The target is an HTH arsR-type domain-containing protein from the FCB group: MRSVEEQCRILKAIGHPYRMEIILGLKKDGCSVTAIQKKLGIPQPTISHHLMVLKNLGILRNRRVGKKICYCVEMEEIKEILKLLAGD

The starting design is a 93-residue minibinder: SGEEREELLEIFIRAQKAYAENHPDADPENAEDAARFQLEQFLIAVEAEREGEEDEDEMSAREFIEQFALFARPLLPREELERGIALMRRLAQ

This is the structural model for those sequences.
């Protein structure tokens, strides 16, 4: 069971507009963040920062697939939140 | 070269740390990991181009350089920004 401090870090991480858009985009579309980056209009090093925040908390995981890196939402609690935020 | 890769990584780390210092929602403890990932993504794009495996939906090496410049211009001294760009161009050859 996660400590209250860990729970707060996770909630703070997803409470950021860039990071929430990343999470929502991956839940809907799967592996790549390039479309999400273009939608957000932020430089690649900026999205790299936010991806590592999410990865280091265990919210995302990645794997190399050929010449690109694919991401998915890994944390079950976040998957449930995404279902609620997607509606329907 | 490995020396040039290490120098570029240090430049990326300084830019990522500066980014985190200027953005209260960023996490300075992730700056090195973000820089290492940024470099990895760039080198993957370079490798793809060298092997003829470019993907139109993914960022090219040239686009990575442009994105670094946009990101780092407000964050690094001009001399260091220009050095980072030069190193990226050399690694992309």
């Amino acid at each position: 069971m996660r400590s209250v401090e860990e729970q707060c870090r996770i909630l703070k991480a997803i409470g950021h507009p860039y990071r929430m858009e990343i999470i929502l985009g991956l839940k809907k579309d799967g592996c790549s963040v390039t479309a999400i980056q273009k939608k957000l209009g932020i430089p690649q090093p900026t999205i790299s920062h936010h991806l590592m925040v999410l990865k280091n908390l265990g919210i995302l995981r990645n794997r190399r697939v050929g010449k690109k890196i694919c991401y998915c939402v890994e944390m079950e609690e976040i998957k449930e939140i995404l279902k609620l935020l997607a509606g329907d | 070269s490995g020396e040039e890769r290490e120098e570029l990584l240090e430049i990326f780390i300084r830019a990522q740390k500066a980014y985190a210092e200027n953005h209260p929602d960023a996490d300075p403890e992730n700056a090195e990991d973000a820089a290492r990932f940024q470099l990895e993504q760039f080198l993957i794009a370079v490798e793809a181009e060298r092997e003829g495996e470019e993907d139109e939906d993914e960022m090219s090496a040239r686009e990575f350089i442009e994105q670094f410049a946009l990101f780092a211009r407000p964050l690094l001294p001009r001399e260091e920004l220009e050095r980072g760009i030069a190193l990226m161009r050399r690694l992309a050859q």

The site centers on the target helix running from Gln44 to Asn56. It is flanked by the target's His16 and Arg19, by Thr34 and Gln37, and by a stretch of strand and loop carrying Arg64, Lys67, Lys68, Ile69 and Tyr71. All structures and binding effects here are computed estimates that experiments would have to confirm. Each variant is built on, and compared with, the best design so far, called the parent.

The first variant swaps the binder's glutamine 16 to arginine and glutamine 41 to phenylalanine. Gln16 hydrogen-bonds to target His49 and the Pro45 backbone, while Gln41 rests on target Ile69. The prediction is a large impairment. No reliable binding pose emerges, so contacts cannot explain the loss or assign it to either swap.

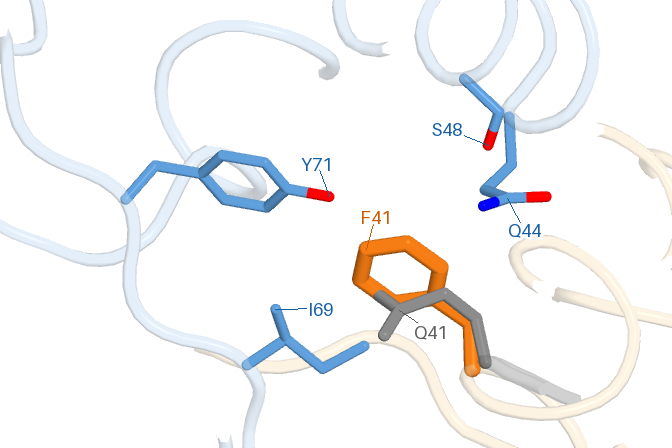
Glutamine 41 to phenylalanine near target Ser48, Ile69 and Tyr71, with the old side chain gray, the new one orange and target residues blue. Only one of the repeated predictions is pictured each time, with dashes for its possible hydrogen bonds; the text follows the consensus of the predictions, so the two can differ.

Next come isoleucine 44 to alanine and arginine 62 to glutamate. Ile44 lies against target Arg64, Lys67 and Ile69; Arg62 has no stable target partner. The computed verdict is an impaired binder. Neither new residue holds the target, and binder Glu47 loses its salt bridge to target Arg64. Either lost packing or the charge reversal could be responsible.

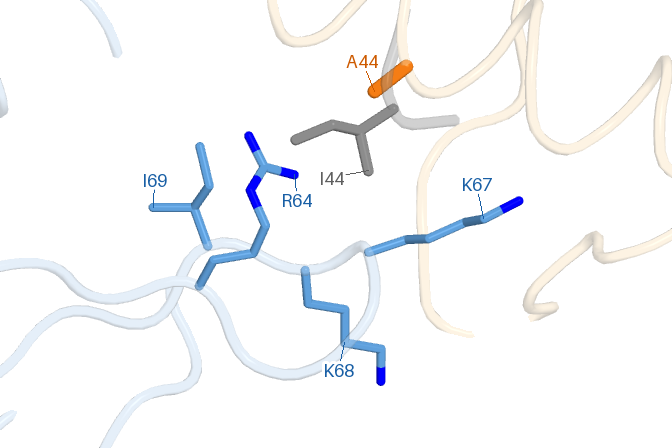
Isoleucine 44 to alanine near target Arg64, Lys67 and Ile69.

Asparagine 30 to serine shortens a residue that touches target Val53 and hydrogen-bonds to Asn56. The modelled effect is favorable, and this becomes the parent. Ser30 only grazes target His49, Met52, Val53 and Asn56, so the contacts leave the gain unexplained.

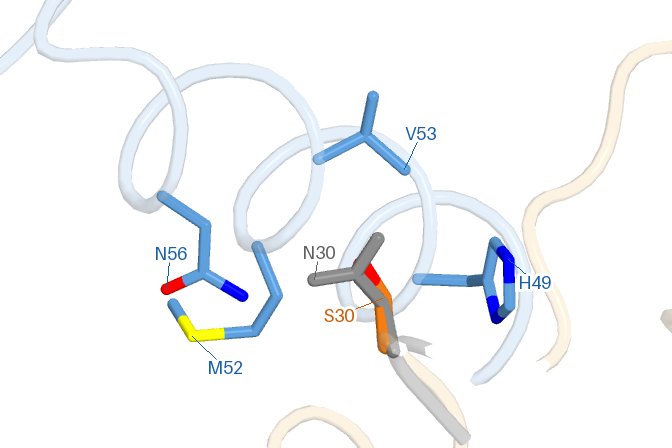
Asparagine 30 to serine near target Met52, Val53 and Asn56.

Glutamine 38 to tryptophan accompanies glutamine 67 to histidine. Gln38 touches target Pro45; Gln67 hydrogen-bonds to target Gln37 and the Gln44 backbone. Impairment is predicted. Trp38 spreads over target Gln44, Pro45 and Ser48, but His67 loses the Gln37 bond and binder Phe64 leaves target Gln44. These losses may outweigh the added packing.

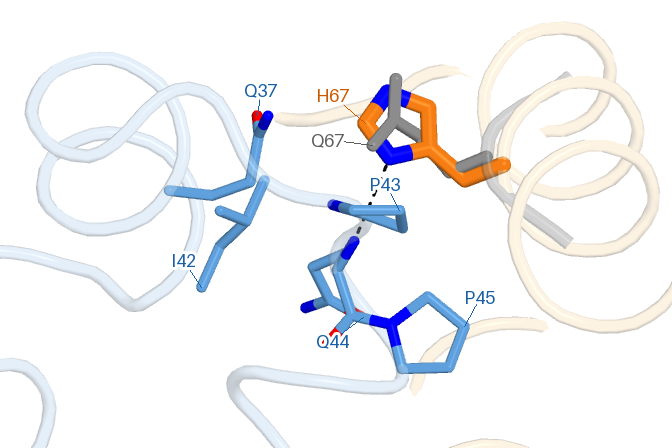
Glutamine 67 to histidine near target Gln37 and Gln44.

Another variant swaps alanine 31 to threonine and glutamine 41 to methionine. Ala31 brushes target His49; in this parent, Gln41 hydrogen-bonds to target Ser48 and Tyr71 and touches Ile69. The predicted verdict is an equivalent binder. Thr31 stays marginal and Met41 keeps only the packing, suggesting that those hydrogen bonds add little.

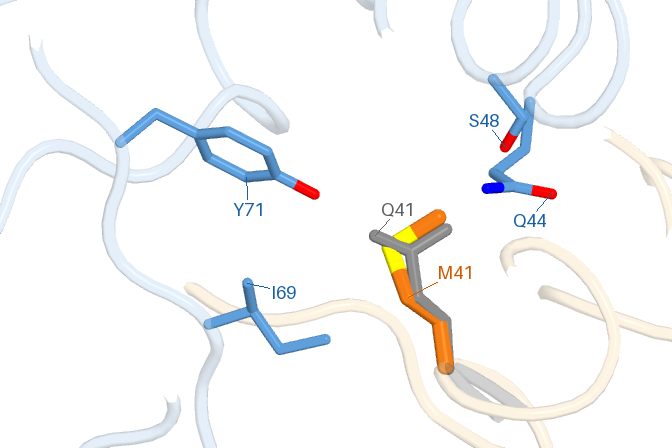
Glutamine 41 to methionine near target Ser48, Ile69 and Tyr71.

Alanine 31 to aspartate is paired with phenylalanine 71 to glutamine. Ala31 skims target His49, while Phe71 covers target Pro43, Pro45 and Thr46. The computed effect is strongly unfavorable. Asp31 remains peripheral; Gln71 touches the prolines and hydrogen-bonds to Thr46. Proline rings pack well against aromatic faces, so an amide is probably a poor substitute, though the new charge at 31 may also hurt.

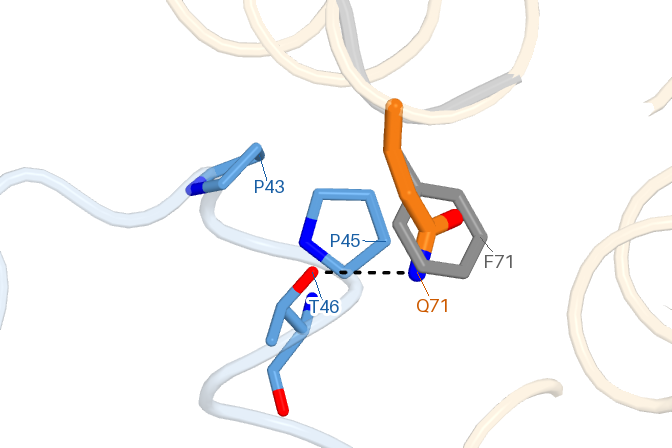
Phenylalanine 71 to glutamine near target Pro43, Pro45 and Thr46.

Methionine 59 to glutamine alters a loop residue resting on target Gln44. The prediction is a wash. Gln59 only skirts target Thr34, Gln37 and Gln44, and contacts gained and lost elsewhere may cancel.

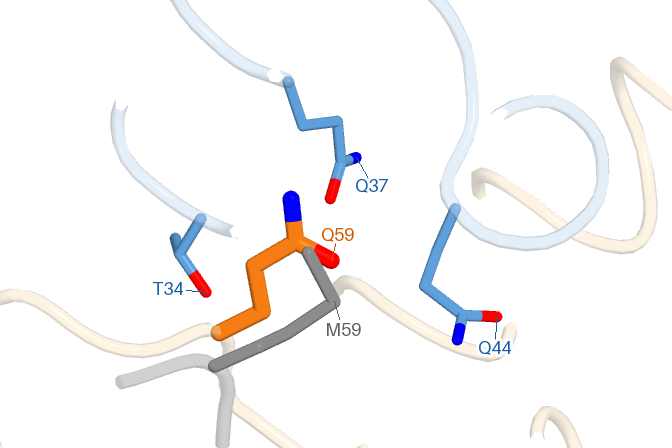
Methionine 59 to glutamine near target Thr34, Gln37 and Gln44.

Aspartate 33 to leucine comes with glutamate 51 to tryptophan. Asp33 touches target Met52 and hydrogen-bonds to Asn56; Glu51 forms a salt bridge with target Lys67. The modelled verdict is a severely impaired binder. Leu33 keeps only Met52, Trp51 finds no lasting partner, and binder Glu47 loses its bridge to target Arg64. Lost polar pairing is a plausible cause, but the swaps cannot be separated.

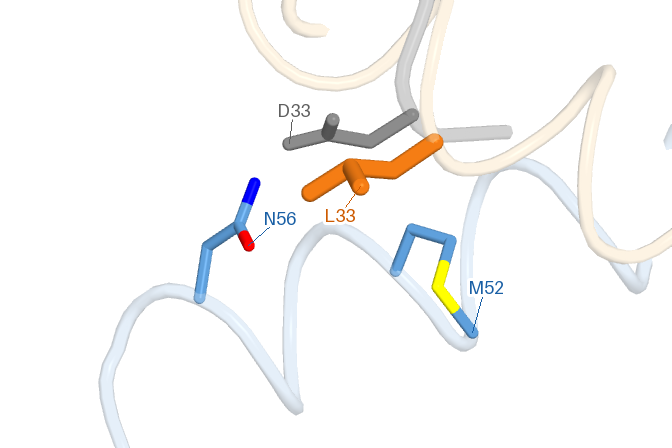
Aspartate 33 to leucine near target Met52 and Asn56.

Phenylalanine 64 to valine removes a ring that leans on target Gln44. Essentially no effect is predicted. Val64 hardly reaches Gln44, but binder Gln41 now hydrogen-bonds to it, perhaps compensating.

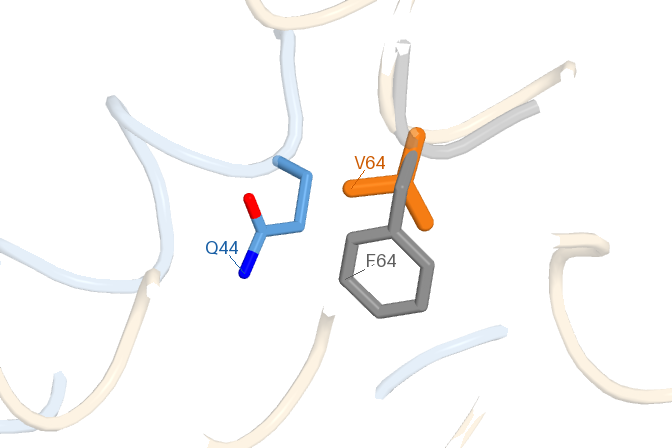
Phenylalanine 64 to valine near target Gln44.

In the binder's loops, alanine 26 to glycine joins methionine 59 to leucine. The old residues rest on target His49 and Gln44, respectively. Improvement is predicted, and both swaps carry forward. Gly26 nearly releases His49, Leu59 keeps Gln44, and binder Ser30 engages target Met52 and Asn56. A subtle reseating, caused by either swap, could explain the gain.

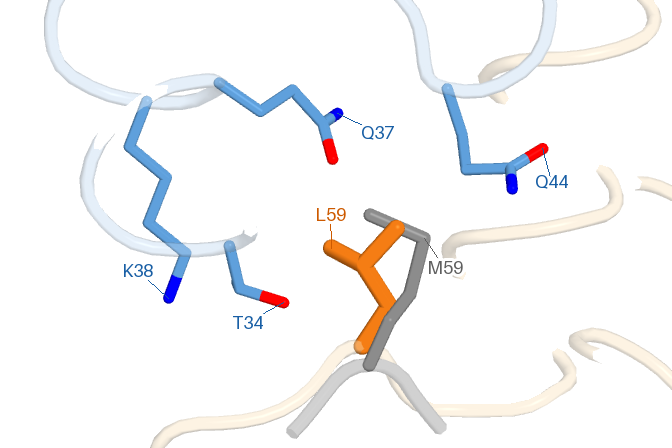
Methionine 59 to leucine near target Thr34, Gln37 and Gln44.

Glutamate 51 to serine replaces a salt-bridge partner of target Lys67. The computed verdict is an equivalent binder. Ser51 makes no lasting contact, so the bridge seems dispensable, perhaps because binder Glu53 also pairs with Lys67. This hints that the earlier loss with Leu33 and Trp51 came from the leucine or from tryptophan's bulk.

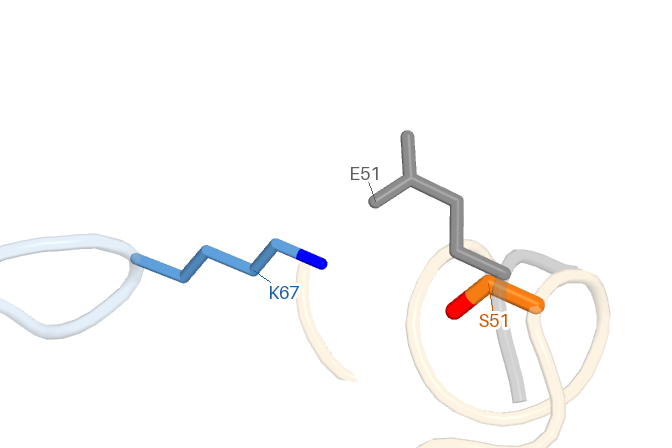
Glutamate 51 to serine near target Lys67.

The next swaps are aspartate 27 to lysine and glutamate 56 to methionine. Asp27's backbone hydrogen-bonds to target His49; Glu56 grazes target Lys38. The modelled effect is highly unfavorable. Met56 stays marginal, while Lys27 moves to target Asn56 and Leu57, and binder Gln16 loses its His49 bond. The charge reversal may displace the loop and disturb its neighbors.

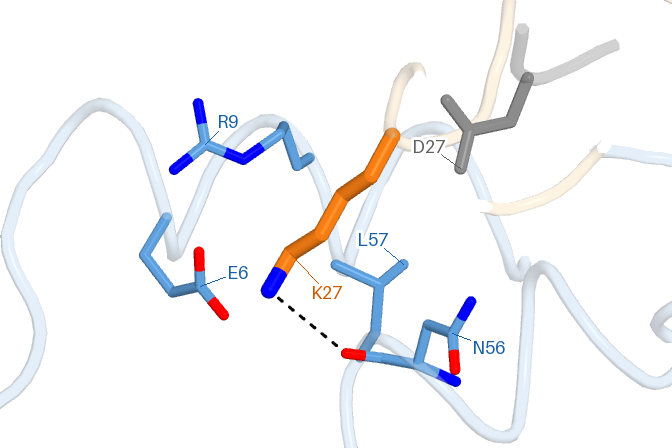
Aspartate 27 to lysine near target Asn56 and Leu57, with the old binder laid onto the new pose.

Tyrosine 19 to alanine is combined with glutamate 53 to methionine. Tyr19 lies on target Thr46 and His49 and hydrogen-bonds to His50; Glu53 pairs with target Lys67. A large impairment is expected. Neither replacement holds the target, and binder Phe71 slips off Thr46. Losing the well-connected tyrosine is the likelier cause, although the salt bridge could matter too.

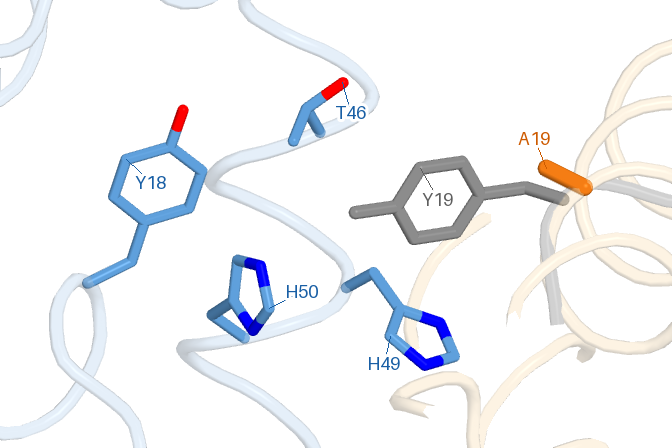
Tyrosine 19 to alanine near target Thr46, His49 and His50.

Aspartate 25 to glycine accompanies phenylalanine 37 to tyrosine. Asp25 touches target His16 and bonds through its backbone to Arg19; Phe37 sits on target Ser48, Leu51, Met52 and Tyr71. The predicted verdict is an improved binder, which becomes the parent. Tyr37 keeps that packing, Gly25 keeps the backbone bond, and binder Pro24 gains one to target His16. Glycine's flexibility may help the loop settle, but neither swap is tested alone.

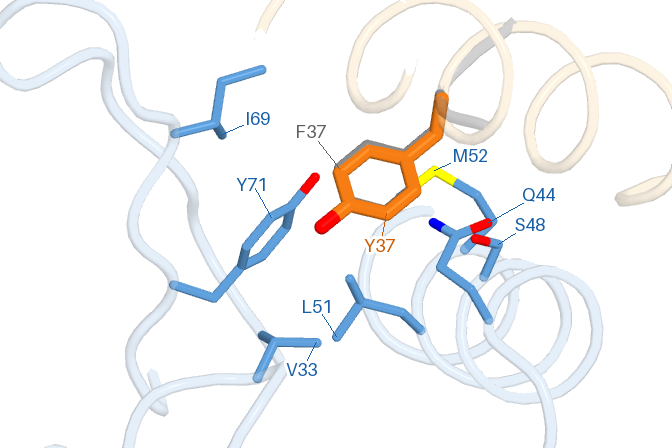
Phenylalanine 37 to tyrosine near target Ser48, Leu51, Met52 and Tyr71.

Aspartate 33 to valine is tried with phenylalanine 64 to glutamine. Asp33 contacts target Met52 and Asn56, and Phe64 touches target Gln44. The computed effect is unfavorable. Gln64 adds a hydrogen bond to Gln44, while Val33 loses the one to Asn56. Leucine at 33 also lost that bond and position 64 tolerated valine, so suspicion falls on position 33.

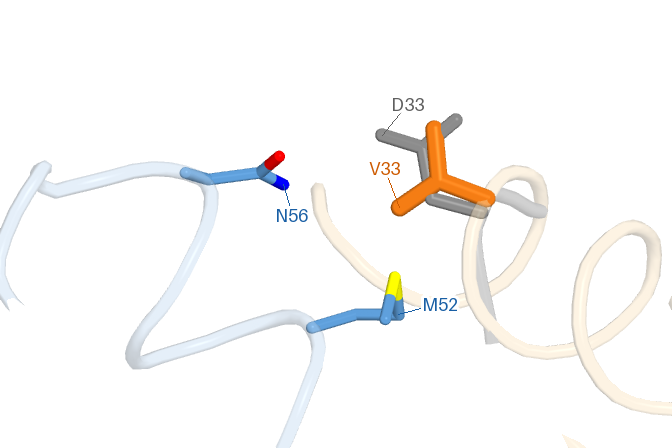
Aspartate 33 to valine near target Met52 and Asn56.

Isoleucine 44 to glutamate comes with aspartate 55 to glutamine. Ile44 now only brushes target Arg64 and Lys67; Asp55 forms a salt bridge with target Lys68. The pair is modelled as a wash. Glu44 finds no stable partner and Gln55 scarcely reaches Lys68, suggesting that neither position contributes much in this parent.

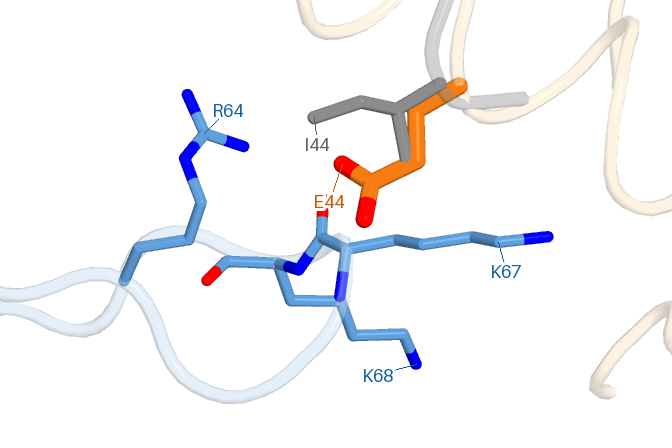
Isoleucine 44 to glutamate near target Arg64, Lys67 and Lys68.

Alanine 20 to arginine enlarges a residue that just reaches target His49. The computed verdict is a greatly impaired binder. Arg20 presses against His49, but binder Gln16, Pro24 and Gly25 lose their hydrogen bonds to target His49, His16 and Arg19, respectively. The long, charged side chain probably pushes the loop out of place.

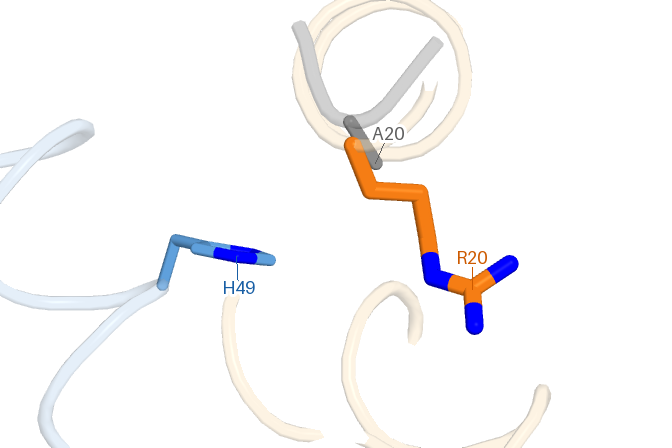
Alanine 20 to arginine near target His49.

Tyrosine 37 to asparagine removes the ring lying on target Ser48, Leu51, Met52 and Tyr71. No appreciable effect is predicted. Asn37 still touches Met52 and hydrogen-bonds to Ser48 and Tyr71, while nearby binder backbone also bonds to Ser48. Polar contacts apparently make up for lost packing.

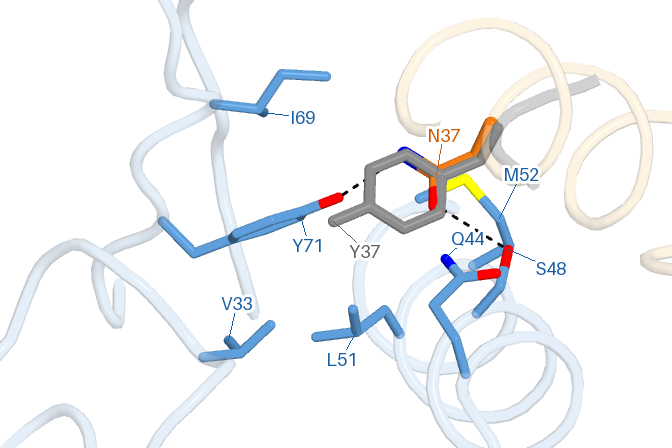
Tyrosine 37 to asparagine near target Ser48, Met52 and Tyr71.

Glutamine 67 to phenylalanine is paired with phenylalanine 71 to tyrosine. Gln67 touches target Pro43 and bonds to Gln37 and the Gln44 backbone; Phe71 covers target Pro43, Pro45 and Thr46. The prediction is a large impairment. Phe67 lies on target Ile42 and Pro43 without hydrogen bonds, and Tyr71 loses Thr46. Either loss could contribute.

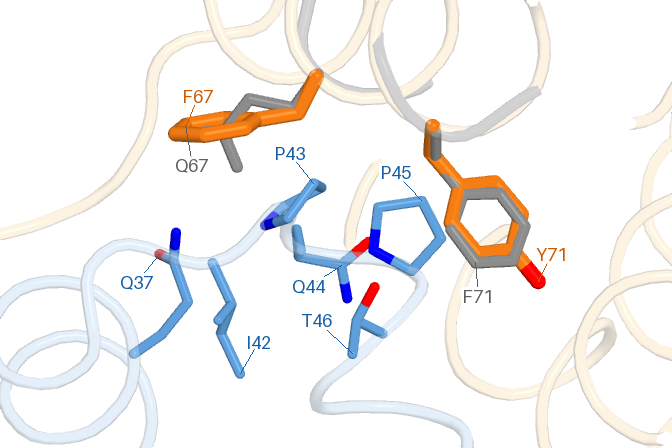
Glutamine 67 to phenylalanine and phenylalanine 71 to tyrosine near target Gln37, Pro43, Gln44 and Thr46.

The best design carries asparagine 30 to serine, alanine 26 to glycine, methionine 59 to leucine, aspartate 25 to glycine and phenylalanine 37 to tyrosine. It is predicted to be far better than the start, with a confidently modelled interface.

Its sequence is: SGEEREELLEIFIRAQKAYAENHPGGDPESAEDAARYQLEQFLIAVEAEREGEEDEDELSAREFIEQFALFARPLLPREELERGIALMRRLAQ

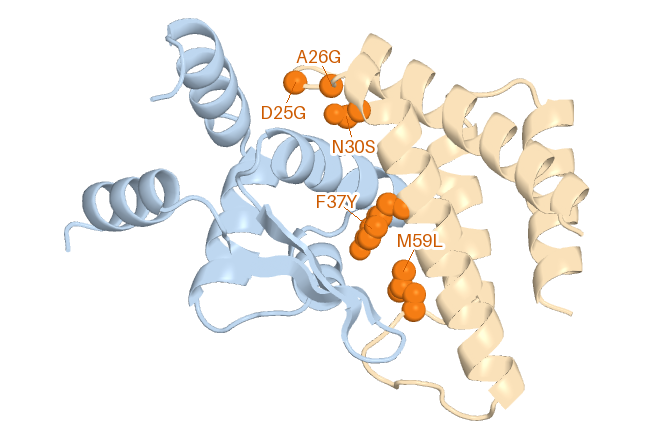
The final complex, with the target pale blue, the binder pale orange and side chains that differ from the start as orange spheres.

Against this target, the predictions favor a binder that holds the central helix with both aromatic and polar side chains. Binder Tyr19 lies across target Thr46, His49 and His50, and binder Phe71 covers target Pro43 and Pro45. Binder Gln16, Asp33 and Gln67 supply hydrogen bonds to target His49, Asn56 and Gln37, respectively. The case for each of these rests on paired swaps, so it remains an inference.

Around the binder loop facing target His16, Arg19 and His49, the predictions favor small residues: alanine at 20, serine at 30 and possibly glycine at 25 and 26. Position 37 accepts an aromatic ring or a hydrogen-bonding asparagine, and leucine suits 59. Positions 51, 55 and 64 tolerate some swaps that give up their contacts. The changes to avoid are arginine at 20 and, less certainly, lysine at 27, hydrophobic residues at 33 or 67, and replacement of Tyr19 or Phe71.